# Antibody replacements against partner of bursicon

The starting design was an antibody Fv that had no reliably predicted way of sitting on its target, partner of bursicon from the salmon louse Lepeophtheirus salmonis. All structures and binding effects here were computed, and none was measured experimentally.

Target sequence: MVNTPTLFKSSVLYISFLLLLVGESLCYRKLESACETLPSDIHIVKEEFDQISNLVRTCEANVAVNKCEGACVSSIKPSALSKSGFTKDCNCCKESGYRQRSIELNNCFDPNGVRLGGTQGQMSVSINEPMNCKCNACGV

Starting design: VH: EVQLLESGGGLVQPGGSLRLSCAASGFIFKHYIMNWVRQAPGKGLEWVSSITLMGAITYYADSVKGRFTISRDNSKNTLYLQMNSLRAEDTAVYYCAGERLLRGMPVWGQGTTVTVSS VL: DIQMTQSPSSLSASVGDRVTITCRSSQRIDRKLNWYQQKPGKAPKLLIFVASQLQSGVPSRFRGSGSETDFTLTISGLQPEDSATYYCQQDDDALLTFGGGTKVEIK

Structure prediction before any mutation:
Amino acid sequence: MVNTPTLFKSSVLYISFLLLLVGESLCYRKLESACETLPSDIHIVKEEFDQISNLVRTCEANVAVNKCEGACVSSIKPSALSKSGFTKDCNCCKESGYRQRSIELNNCFDPNGVRLGGTQGQMSVSINEPMNCKCNACGV
Amino acid sequence: EVQLLESGGGLVQPGGSLRLSCAASGFIFKHYIMNWVRQAPGKGLEWVSSITLMGAITYYADSVKGRFTISRDNSKNTLYLQMNSLRAEDTAVYYCAGERLLRGMPVWGQGTTVTVSS
Amino acid sequence: DIQMTQSPSSLSASVGDRVTITCRSSQRIDRKLNWYQQKPGKAPKLLIFVASQLQSGVPSRFRGSGSETDFTLTISGLQPEDSATYYCQQDDDALLTFGGGTKVEIK
Repeated sequence: MVNTPTLFKSSVLYISFLLLLVGESLCYRKLESACETLPSDIHIVKEEFDQISNLVRTCEANVAVNKCEGACVSSIKPSALSKSGFTKDCNCCKESGYRQRSIELNNCFDPNGVRLGGTQGQMSVSINEPMNCKCNACGV
Repeated sequence: EVQLLESGGGLVQPGGSLRLSCAASGFIFKHYIMNWVRQAPGKGLEWVSSITLMGAITYYADSVKGRFTISRDNSKNTLYLQMNSLRAEDTAVYYCAGERLLRGMPVWGQGTTVTVSS
Repeated sequence: DIQMTQSPSSLSASVGDRVTITCRSSQRIDRKLNWYQQKPGKAPKLLIFVASQLQSGVPSRFRGSGSETDFTLTISGLQPEDSATYYCQQDDDALLTFGGGTKVEIK
């Protein structure tokens, strides 16, 4: 069953071409910040040590999480009132809201890389996950 | 500061032997898988051997298996490579590198040069 | 043995350019790929581990991506100090392997 390019190309290309011809409304996002809350996958690795600093295990998981990513508009203007002679408006794509999330790392290894089972095959860690992102002043 | 310092390189004839040492300081040596990585003149990086944190397991590239022996002494913060039956193709700069499981090799020495030539 | 194929073998670019280096493994390695930078006469330096995690102290213009078999290192806004050879390396297998390297030169 071969998807016919003729049918697909005709319908999809016409719709895509028409959207491009709508002009300013399709270009609106190019003129402003693309700061978004986006899905991503991260790889978490956590080492556990005993009280005499010997490695007990290393645990890992791949986790689907939100991230903040995008460009933010920044500007600089002359200013007689500032020390530098400029007013600077620097913005960064950062979380405007977050949640604390418990992650179970379910792939654990002893110090020689041998997979562990049972209760030692699992480890809980806590992370902060952004739920909303926007451009805010860059800071510490 | 965090440092790995290799020594023991030099000029040796084919069939000869050499023992490399790598001294660690500024970090907890027993937390690292230790590696030897070599680089022939004008060539890329080639992994040679690894040893686990307590020395229980060793791994070797096929090109050196049976001729090279990796070892470590955690009480002396030192990694070793005994190289026997050396060949011209073993000519390289030899680096020691400290590895964290699933986190790559963040710590490298400056390398020691081994030249195998008649 | 897991073979790692890098491309291109070399490239030349201007300061400010975006450059992309690719690394392909001969089998699936599930994000267990690291990137190193090596300058002439120096030891390699870890840039990225587990495909996309930036090593501490590495500038954010470096970005890694990919999973399974196809991986990329991207340098956005190339700087003069980025002139170096870049290596990928897999650690999915206990027998580690490096890619052949990509030499990046500044015009």

Numbering runs sequentially along each chain, with no antibody scheme applied. Binder residues are labelled VH (heavy) or VL (light), and unlabelled residues belong to the target. Each mutant was built on the best design so far, called the current lead.

## Mutant 1

VH His31Phe in CDR-H1 was paired with VL Lys32Asn in CDR-L1. Neither original residue had assignable contacts. The complex was predicted to be looser than with the starting design, which remained the current lead. The mutant also lacked a dependable pose, so contacts offered no explanation.

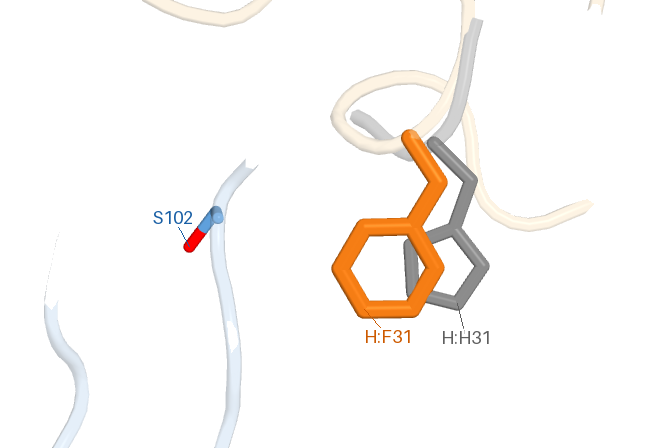
VH His31Phe near target Ser102, with the old binder overlaid on the new pose, the old side chain gray, the new one orange and target residues blue. In every panel, a dashed line is a polar contact in that particular model; the text goes by what most predictions agree on, which may be fewer bonds.

## Mutant 2

VH Ile57Ser in CDR-H2 was combined with VH Leu101Arg and VH Leu102Phe in CDR-H3 and VL Ala94Asn in CDR-L3. Again, the old residues had no known partners. With these replacements, the complex was expected to be far more stable, and this mutant became the current lead.

A defined interface appeared. VH Phe102 packed against His43, Val45, Thr58, Glu60 and Phe109, all on target strands, while VH Arg101 hydrogen-bonded to the backbone of Pro111 in a loop. VH Ser57 grazed Asn112, and VL Asn94 made no lasting contact. The broad aromatic ring plausibly anchored the pose, although no replacement was tested alone.

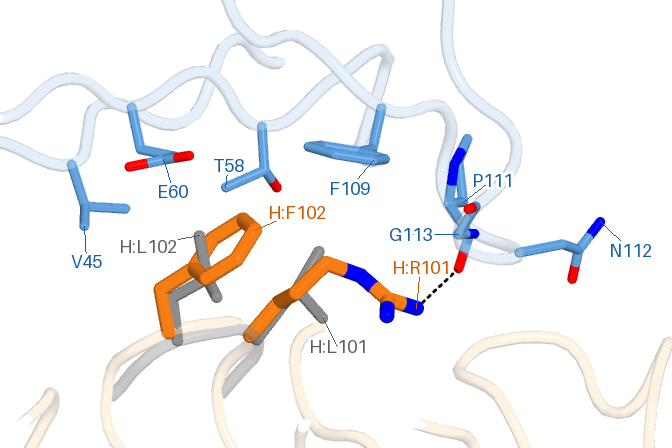
VH Leu102Phe and VH Leu101Arg with target Val45, Thr58, Glu60, Phe109 and Pro111.

## Mutant 3

VH Ile28Gln altered a CDR-H1 residue with no steady partner, and VL Gln53Asn shortened a CDR-L2 side chain that rested on His43. The computed effect on binding was unfavorable, and the current lead stayed.

VH Gln28 made no steady contact, and VL Asn53 only brushed His43. VH Leu53 gained packing on Pro111, but VH Lys30 lost its contacts with the Ile52 backbone and Ser53, and VH His31 lost a hydrogen bond to Ser53. A weakened CDR-H1 grip on this loop may have been the cost.

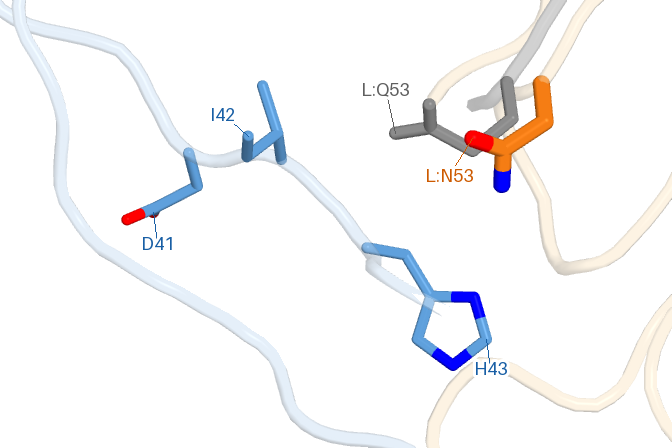
VL Gln53Asn with target Asp41, Ile42 and His43.

## Mutant 4

The replacements were VH His31Arg, VH Arg101Leu, VH Met105Leu and VL Asp92Tyr. VH His31 had packed on Phe49 and hydrogen-bonded to Ser53, and VH Arg101 had bonded to the Pro111 backbone. The other two had no steady partners. The predicted binding outlook was negative, so none was kept.

VH Arg31 reproduced the histidine's contacts, while VH Leu105 and VL Tyr92 stayed unengaged. VH Leu101 packed on Thr58 and Phe109 but gave up the hydrogen bond. Arginine's long, polar side chain may have suited this spot better.

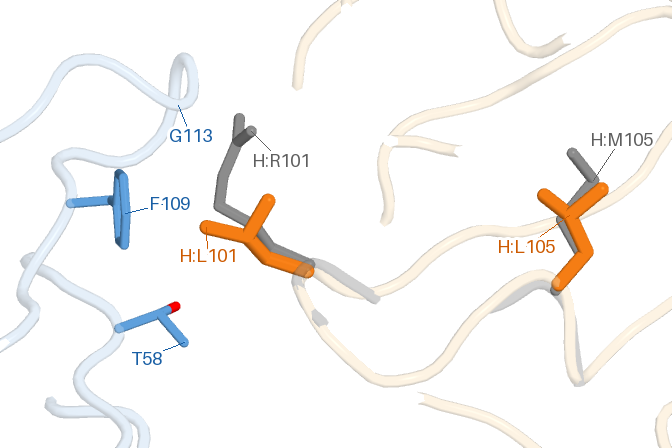
VH Arg101Leu and VH Met105Leu with target Thr58, Phe109 and Gly113, the old binder overlaid on the new pose.

## Mutant 5

VH Arg100Phe replaced a CDR-H3 residue that formed a salt bridge with Glu47, and VL Gln53Glu put a charge on the residue packing against His43. The modelled complex was far looser than with the current lead, which was retained.

No reliable pose remained. A hydrophobic ring facing the Glu47 carboxylate was one plausible cause, but the added VL charge could also have contributed.

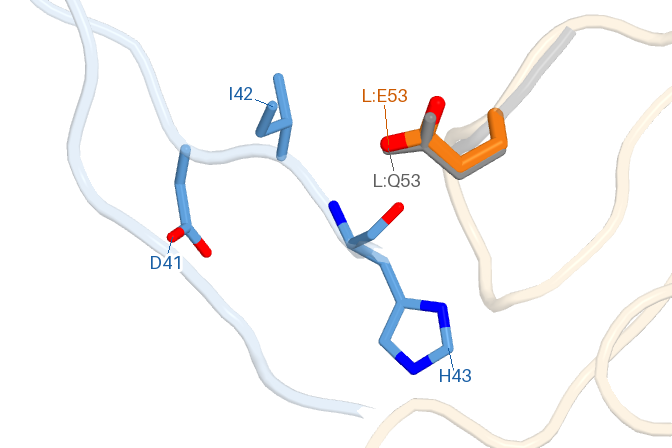
VL Gln53Glu with target Asp41, Ile42 and His43, the mutant overlaid on the earlier pose.

## Mutant 6

This mutant carried VH Thr52Ser, VH Arg101His, VH Phe102Tyr and VL Arg31Leu. The old residues had supplied, respectively, a hydrogen bond to Asn112, the Pro111 backbone bond, packing across the strands, and a salt bridge to Asp41 with packing on Asn62. The complex was expected to be much less stable, and the set was dropped.

The binder could no longer be placed with confidence. With four contact points disturbed together, the loss could not be assigned to any one.

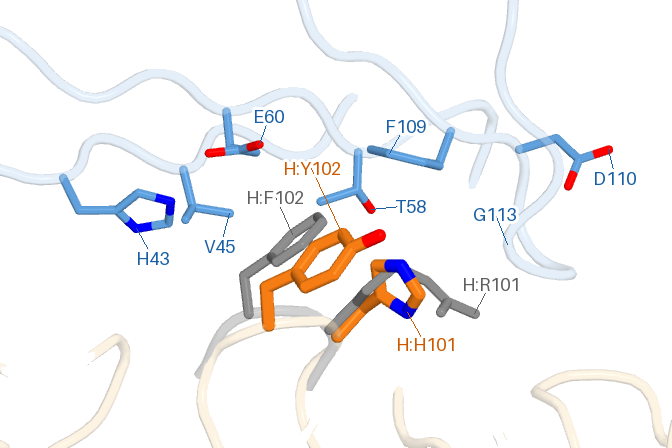
VH Phe102Tyr and VH Arg101His with target His43, Val45, Thr58, Glu60 and Phe109, the mutant overlaid on the earlier pose.

## Mutant 7

VH Arg100Ile changed the partner of Glu47, and VL Val50Ser changed a CDR-L2 residue packed on His43. The predicted effect on binding was unfavorable, leaving the current lead in place.

VH Ile100 hardly reached Glu47. VL Ser50 kept the packing and added a hydrogen bond to His43. Nearby, VL Arg31 packed on Asp41, VL Lys32 formed a salt bridge with Glu60, and VL Gln53 bonded to the His43 backbone. These gains apparently did not offset a nonpolar residue beside Glu47.

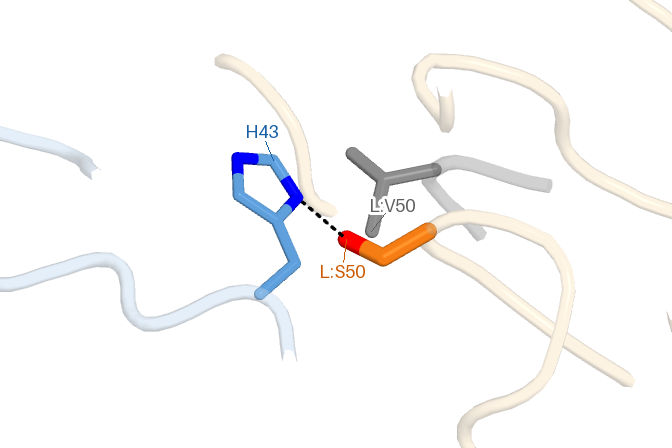
VL Val50Ser with target His43.

## Mutant 8

VH Leu53His in CDR-H2 was paired with VL Val50Tyr. The leucine had packed on Leu55 and the valine on His43. The computed binding outlook was positive, and this mutant became the current lead.

VH His53 packed on both Leu55 and Pro111, spanning two target loops. VL Tyr50 kept the His43 packing and reached Asn62 with a hydrogen bond. Each ring preserved an old contact and added another, so either or both could have helped.

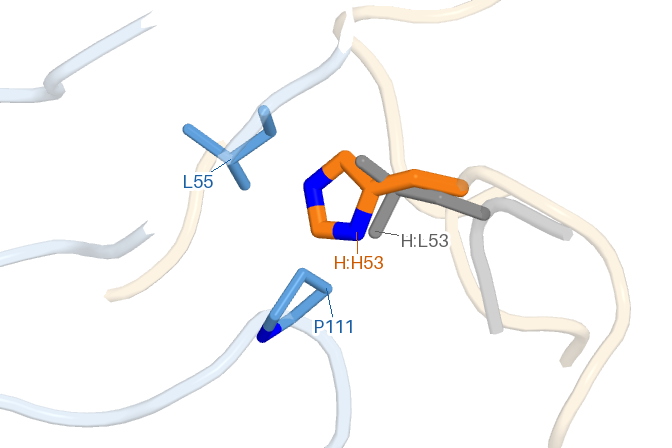
VH Leu53His with target Leu55 and Pro111.

## Mutant 9

VH Arg101Tyr and VL Arg31Ile replaced the arginines that bonded to the Pro111 backbone and paired with Asp41, respectively. The complex was predicted to be much looser than with the current lead, and both were discarded.

VH Tyr101 packed on Thr58, Pro111 and Gly113 and bonded to the backbones of the last two. However, the pose shifted, VL Ile31 merely grazed Asn62, and the hydrogen bonds from VH Ser57 to Asn112 and from VL Tyr50 to Asn62 disappeared. The tyrosine's local gains may have come at the expense of the overall fit, or isoleucine may have been ill-suited beside Asp41.

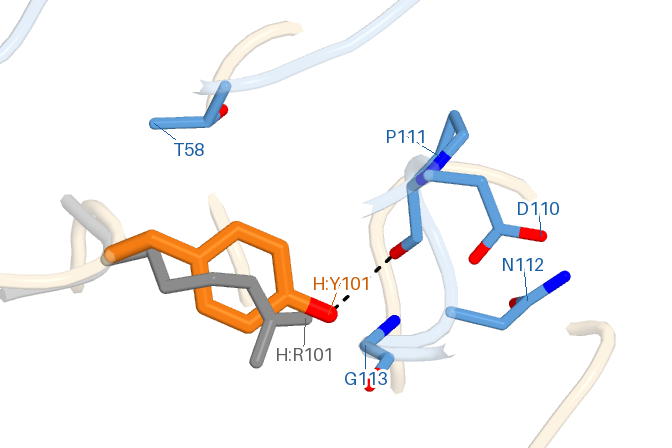
VH Arg101Tyr with target Thr58, Pro111 and Gly113.

## Mutant 10

VH Lys30Met was combined with VH Phe102Ser. The lysine had packed on Ser53 and hydrogen-bonded to Asn54 and the Ile52 backbone, while the phenylalanine had lain across the strands. The modelled complex was far less stable, so the current lead stood.

No dependable pose was found. Methionine lacks lysine's hydrogen-bonding amine, and serine is too small to cover a ring's footprint, so two anchors were probably lost together.

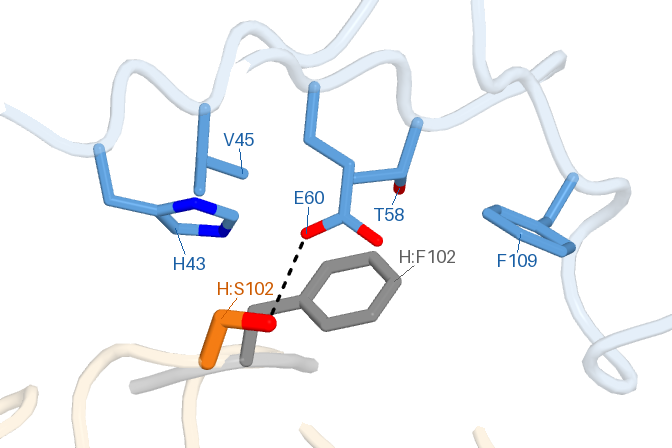
VH Phe102Ser with target His43, Val45, Thr58, Glu60 and Phe109.

## Mutant 11

VH Ala56Thr changed a CDR-H2 residue that grazed Asn112, and VL Tyr50Pro changed the partner of His43 and Asn62. The computed effect on binding was roughly null, and neither was adopted.

VH Thr56 hydrogen-bonded to Asn112, and VH Ser57 gained packing there. VL Pro50 bonded to His43 through its own backbone, but the Asn62 bond was gone and VH Phe102 no longer packed on His43. Gains and losses may have cancelled.

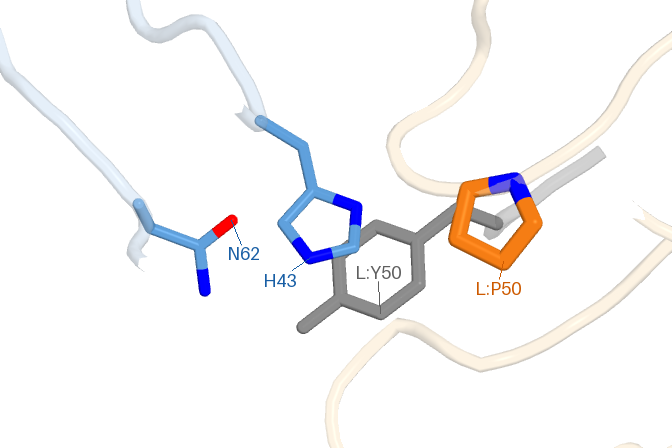
VL Tyr50Pro with target His43 and Asn62.

## Mutant 12

The replacements were VH Ala56Ser, VH Arg100Glu, VL Arg31Glu and VL Tyr50Trp. The alanine had brushed Asn112, the arginines had paired with Glu47 and Asp41, and the tyrosine had engaged His43 and Asn62. The predicted binding outlook was about neutral, and the current lead was kept.

VH Ser56 bonded to Asn112, and VL Trp50 matched the tyrosine's contacts. Both salt bridges vanished: VH Glu100 had no steady partner, and VL Glu31 only grazed Asn62. The contacts did not readily explain this tolerance. Perhaps staying polar mattered more at these two positions than pairing charges, since glutamate can remain comfortably in water.

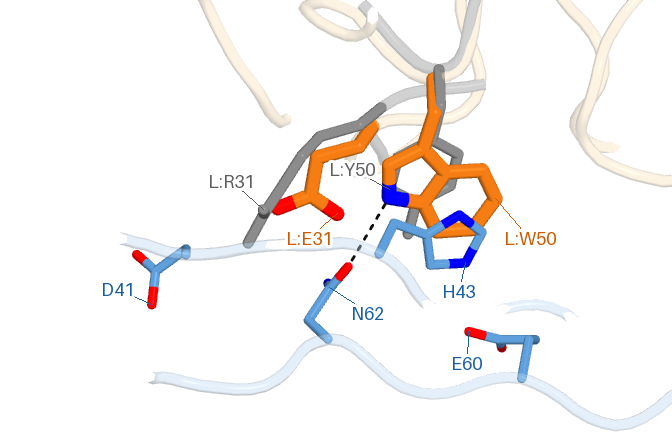
VL Tyr50Trp and VL Arg31Glu with target Asp41, His43, Glu60 and Asn62.

## Mutant 13

VH Ala56Asp and VH Arg103Gln changed residues that only skimmed Asn112 and Val45, respectively. The complex was predicted to be tighter than with the current lead, and this mutant took its place.

VH Asp56 still made little contact with Asn112, whereas VH Gln103 packed on Val45. A shorter, uncharged side chain may have settled more easily against the hydrophobic valine, although the two replacements were not separated.

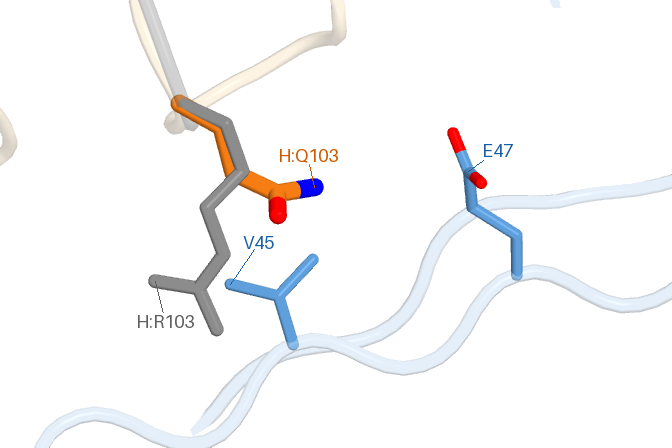
VH Arg103Gln with target Val45 and Glu47, the old binder overlaid on the new pose.

## Mutant 14

VH Ser57Gln replaced a hydrogen-bond partner of Asn112, and VL Tyr50His changed the ring contacting His43 and Asn62. The complex was expected to be about as stable as before, and the current lead did not change.

VH Gln57 packed on Asn112 instead of bonding to it. VL His50 packed on His43 and bonded to both His43 and Asn62, and VL Gln53 gained packing on His43. Histidine appeared to be a workable substitute for tyrosine.

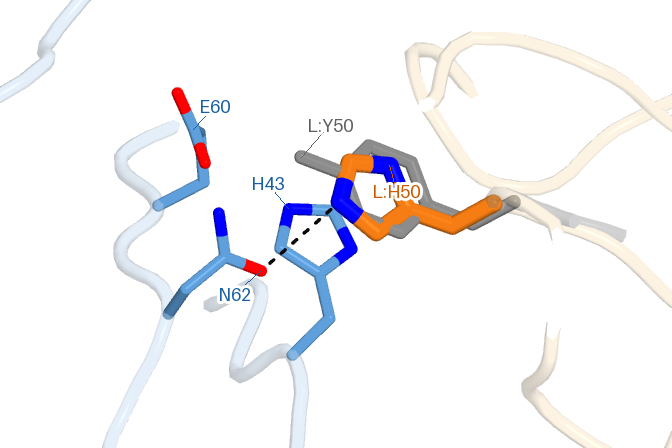
VL Tyr50His with target His43, Glu60 and Asn62.

## Mutant 15

VH Met54Val changed a CDR-H2 residue that brushed Asn54, and VH Arg100Leu changed one that packed on Glu47 and formed a salt bridge with it. The predicted effect on binding was strongly unfavorable, and both were dropped.

VH Val54 had no steady partner and VH Leu100 scarcely met Glu47, although VL Gln53 gained packing on His43. As in mutants 5 and 7, a hydrophobic residue facing Glu47 was a likely liability.

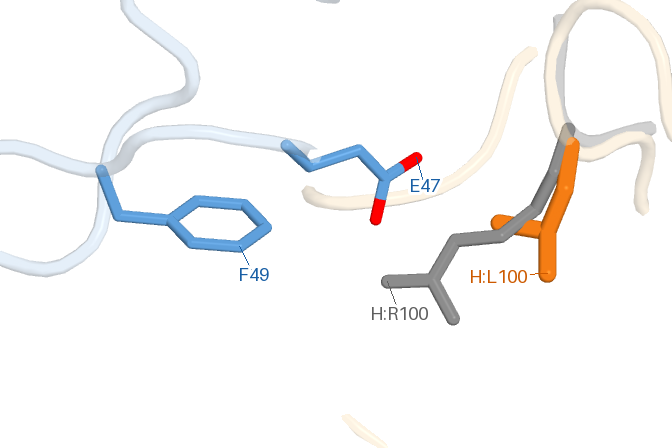
VH Arg100Leu with target Glu47 and Phe49.

## The final design and what the target favors

Mutant 13 was the best design overall, with predicted binding far better than the start and an interface modelled with moderate confidence. It carried VH Leu53His, VH Ala56Asp, VH Ile57Ser, VH Leu101Arg, VH Leu102Phe, VH Arg103Gln, VL Val50Tyr and VL Ala94Asn.

Final design: VH: EVQLLESGGGLVQPGGSLRLSCAASGFIFKHYIMNWVRQAPGKGLEWVSSITHMGDSTYYADSVKGRFTISRDNSKNTLYLQMNSLRAEDTAVYYCAGERRFQGMPVWGQGTTVTVSS VL: DIQMTQSPSSLSASVGDRVTITCRSSQRIDRKLNWYQQKPGKAPKLLIFYASQLQSGVPSRFRGSGSETDFTLTISGLQPEDSATYYCQQDDDNLLTFGGGTKVEIK

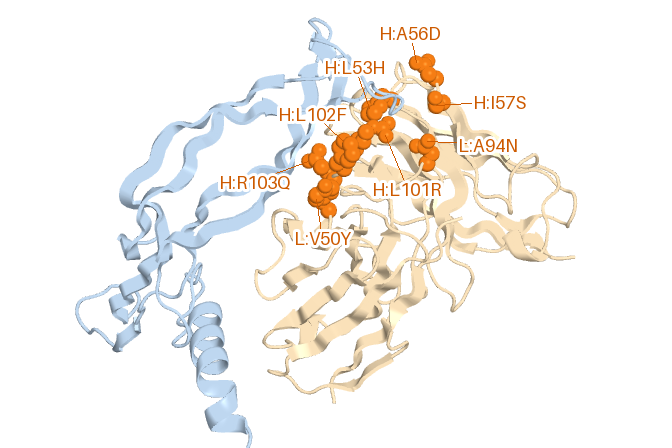
The final complex, with the target pale blue, the binder pale orange and side chains that differ from the start as orange spheres.

Because replacements always came in groups, the preferences at single positions remained inferences. The predictions favored a CDR-H3 core with phenylalanine at VH 102 covering the strand surface of His43, Val45, Thr58, Glu60 and Phe109. It was flanked by arginine at VH 101 bonding to the Pro111 backbone and glutamine at VH 103 against Val45.

Around that core, they favored side chains able to hydrogen-bond. VH Lys30 and VH His31 held the loop from Ile52 to Asn54, VH His53 spanned Leu55 and Pro111, and VH Thr52 and VH Ser57 bonded to Asn112. VL 50 was permissive: tyrosine, tryptophan and histidine all reached His43 and Asn62, and even proline was tolerated in combination.

Arginines at VH 100 and VL 31 paired with Glu47 and Asp41, though one mutant exchanged both for glutamate without a clear predicted cost. The predictions argued against hydrophobic residues at these two positions and against giving up VH Arg101 or VH Phe102, since every mutant that did any of these things fared worse.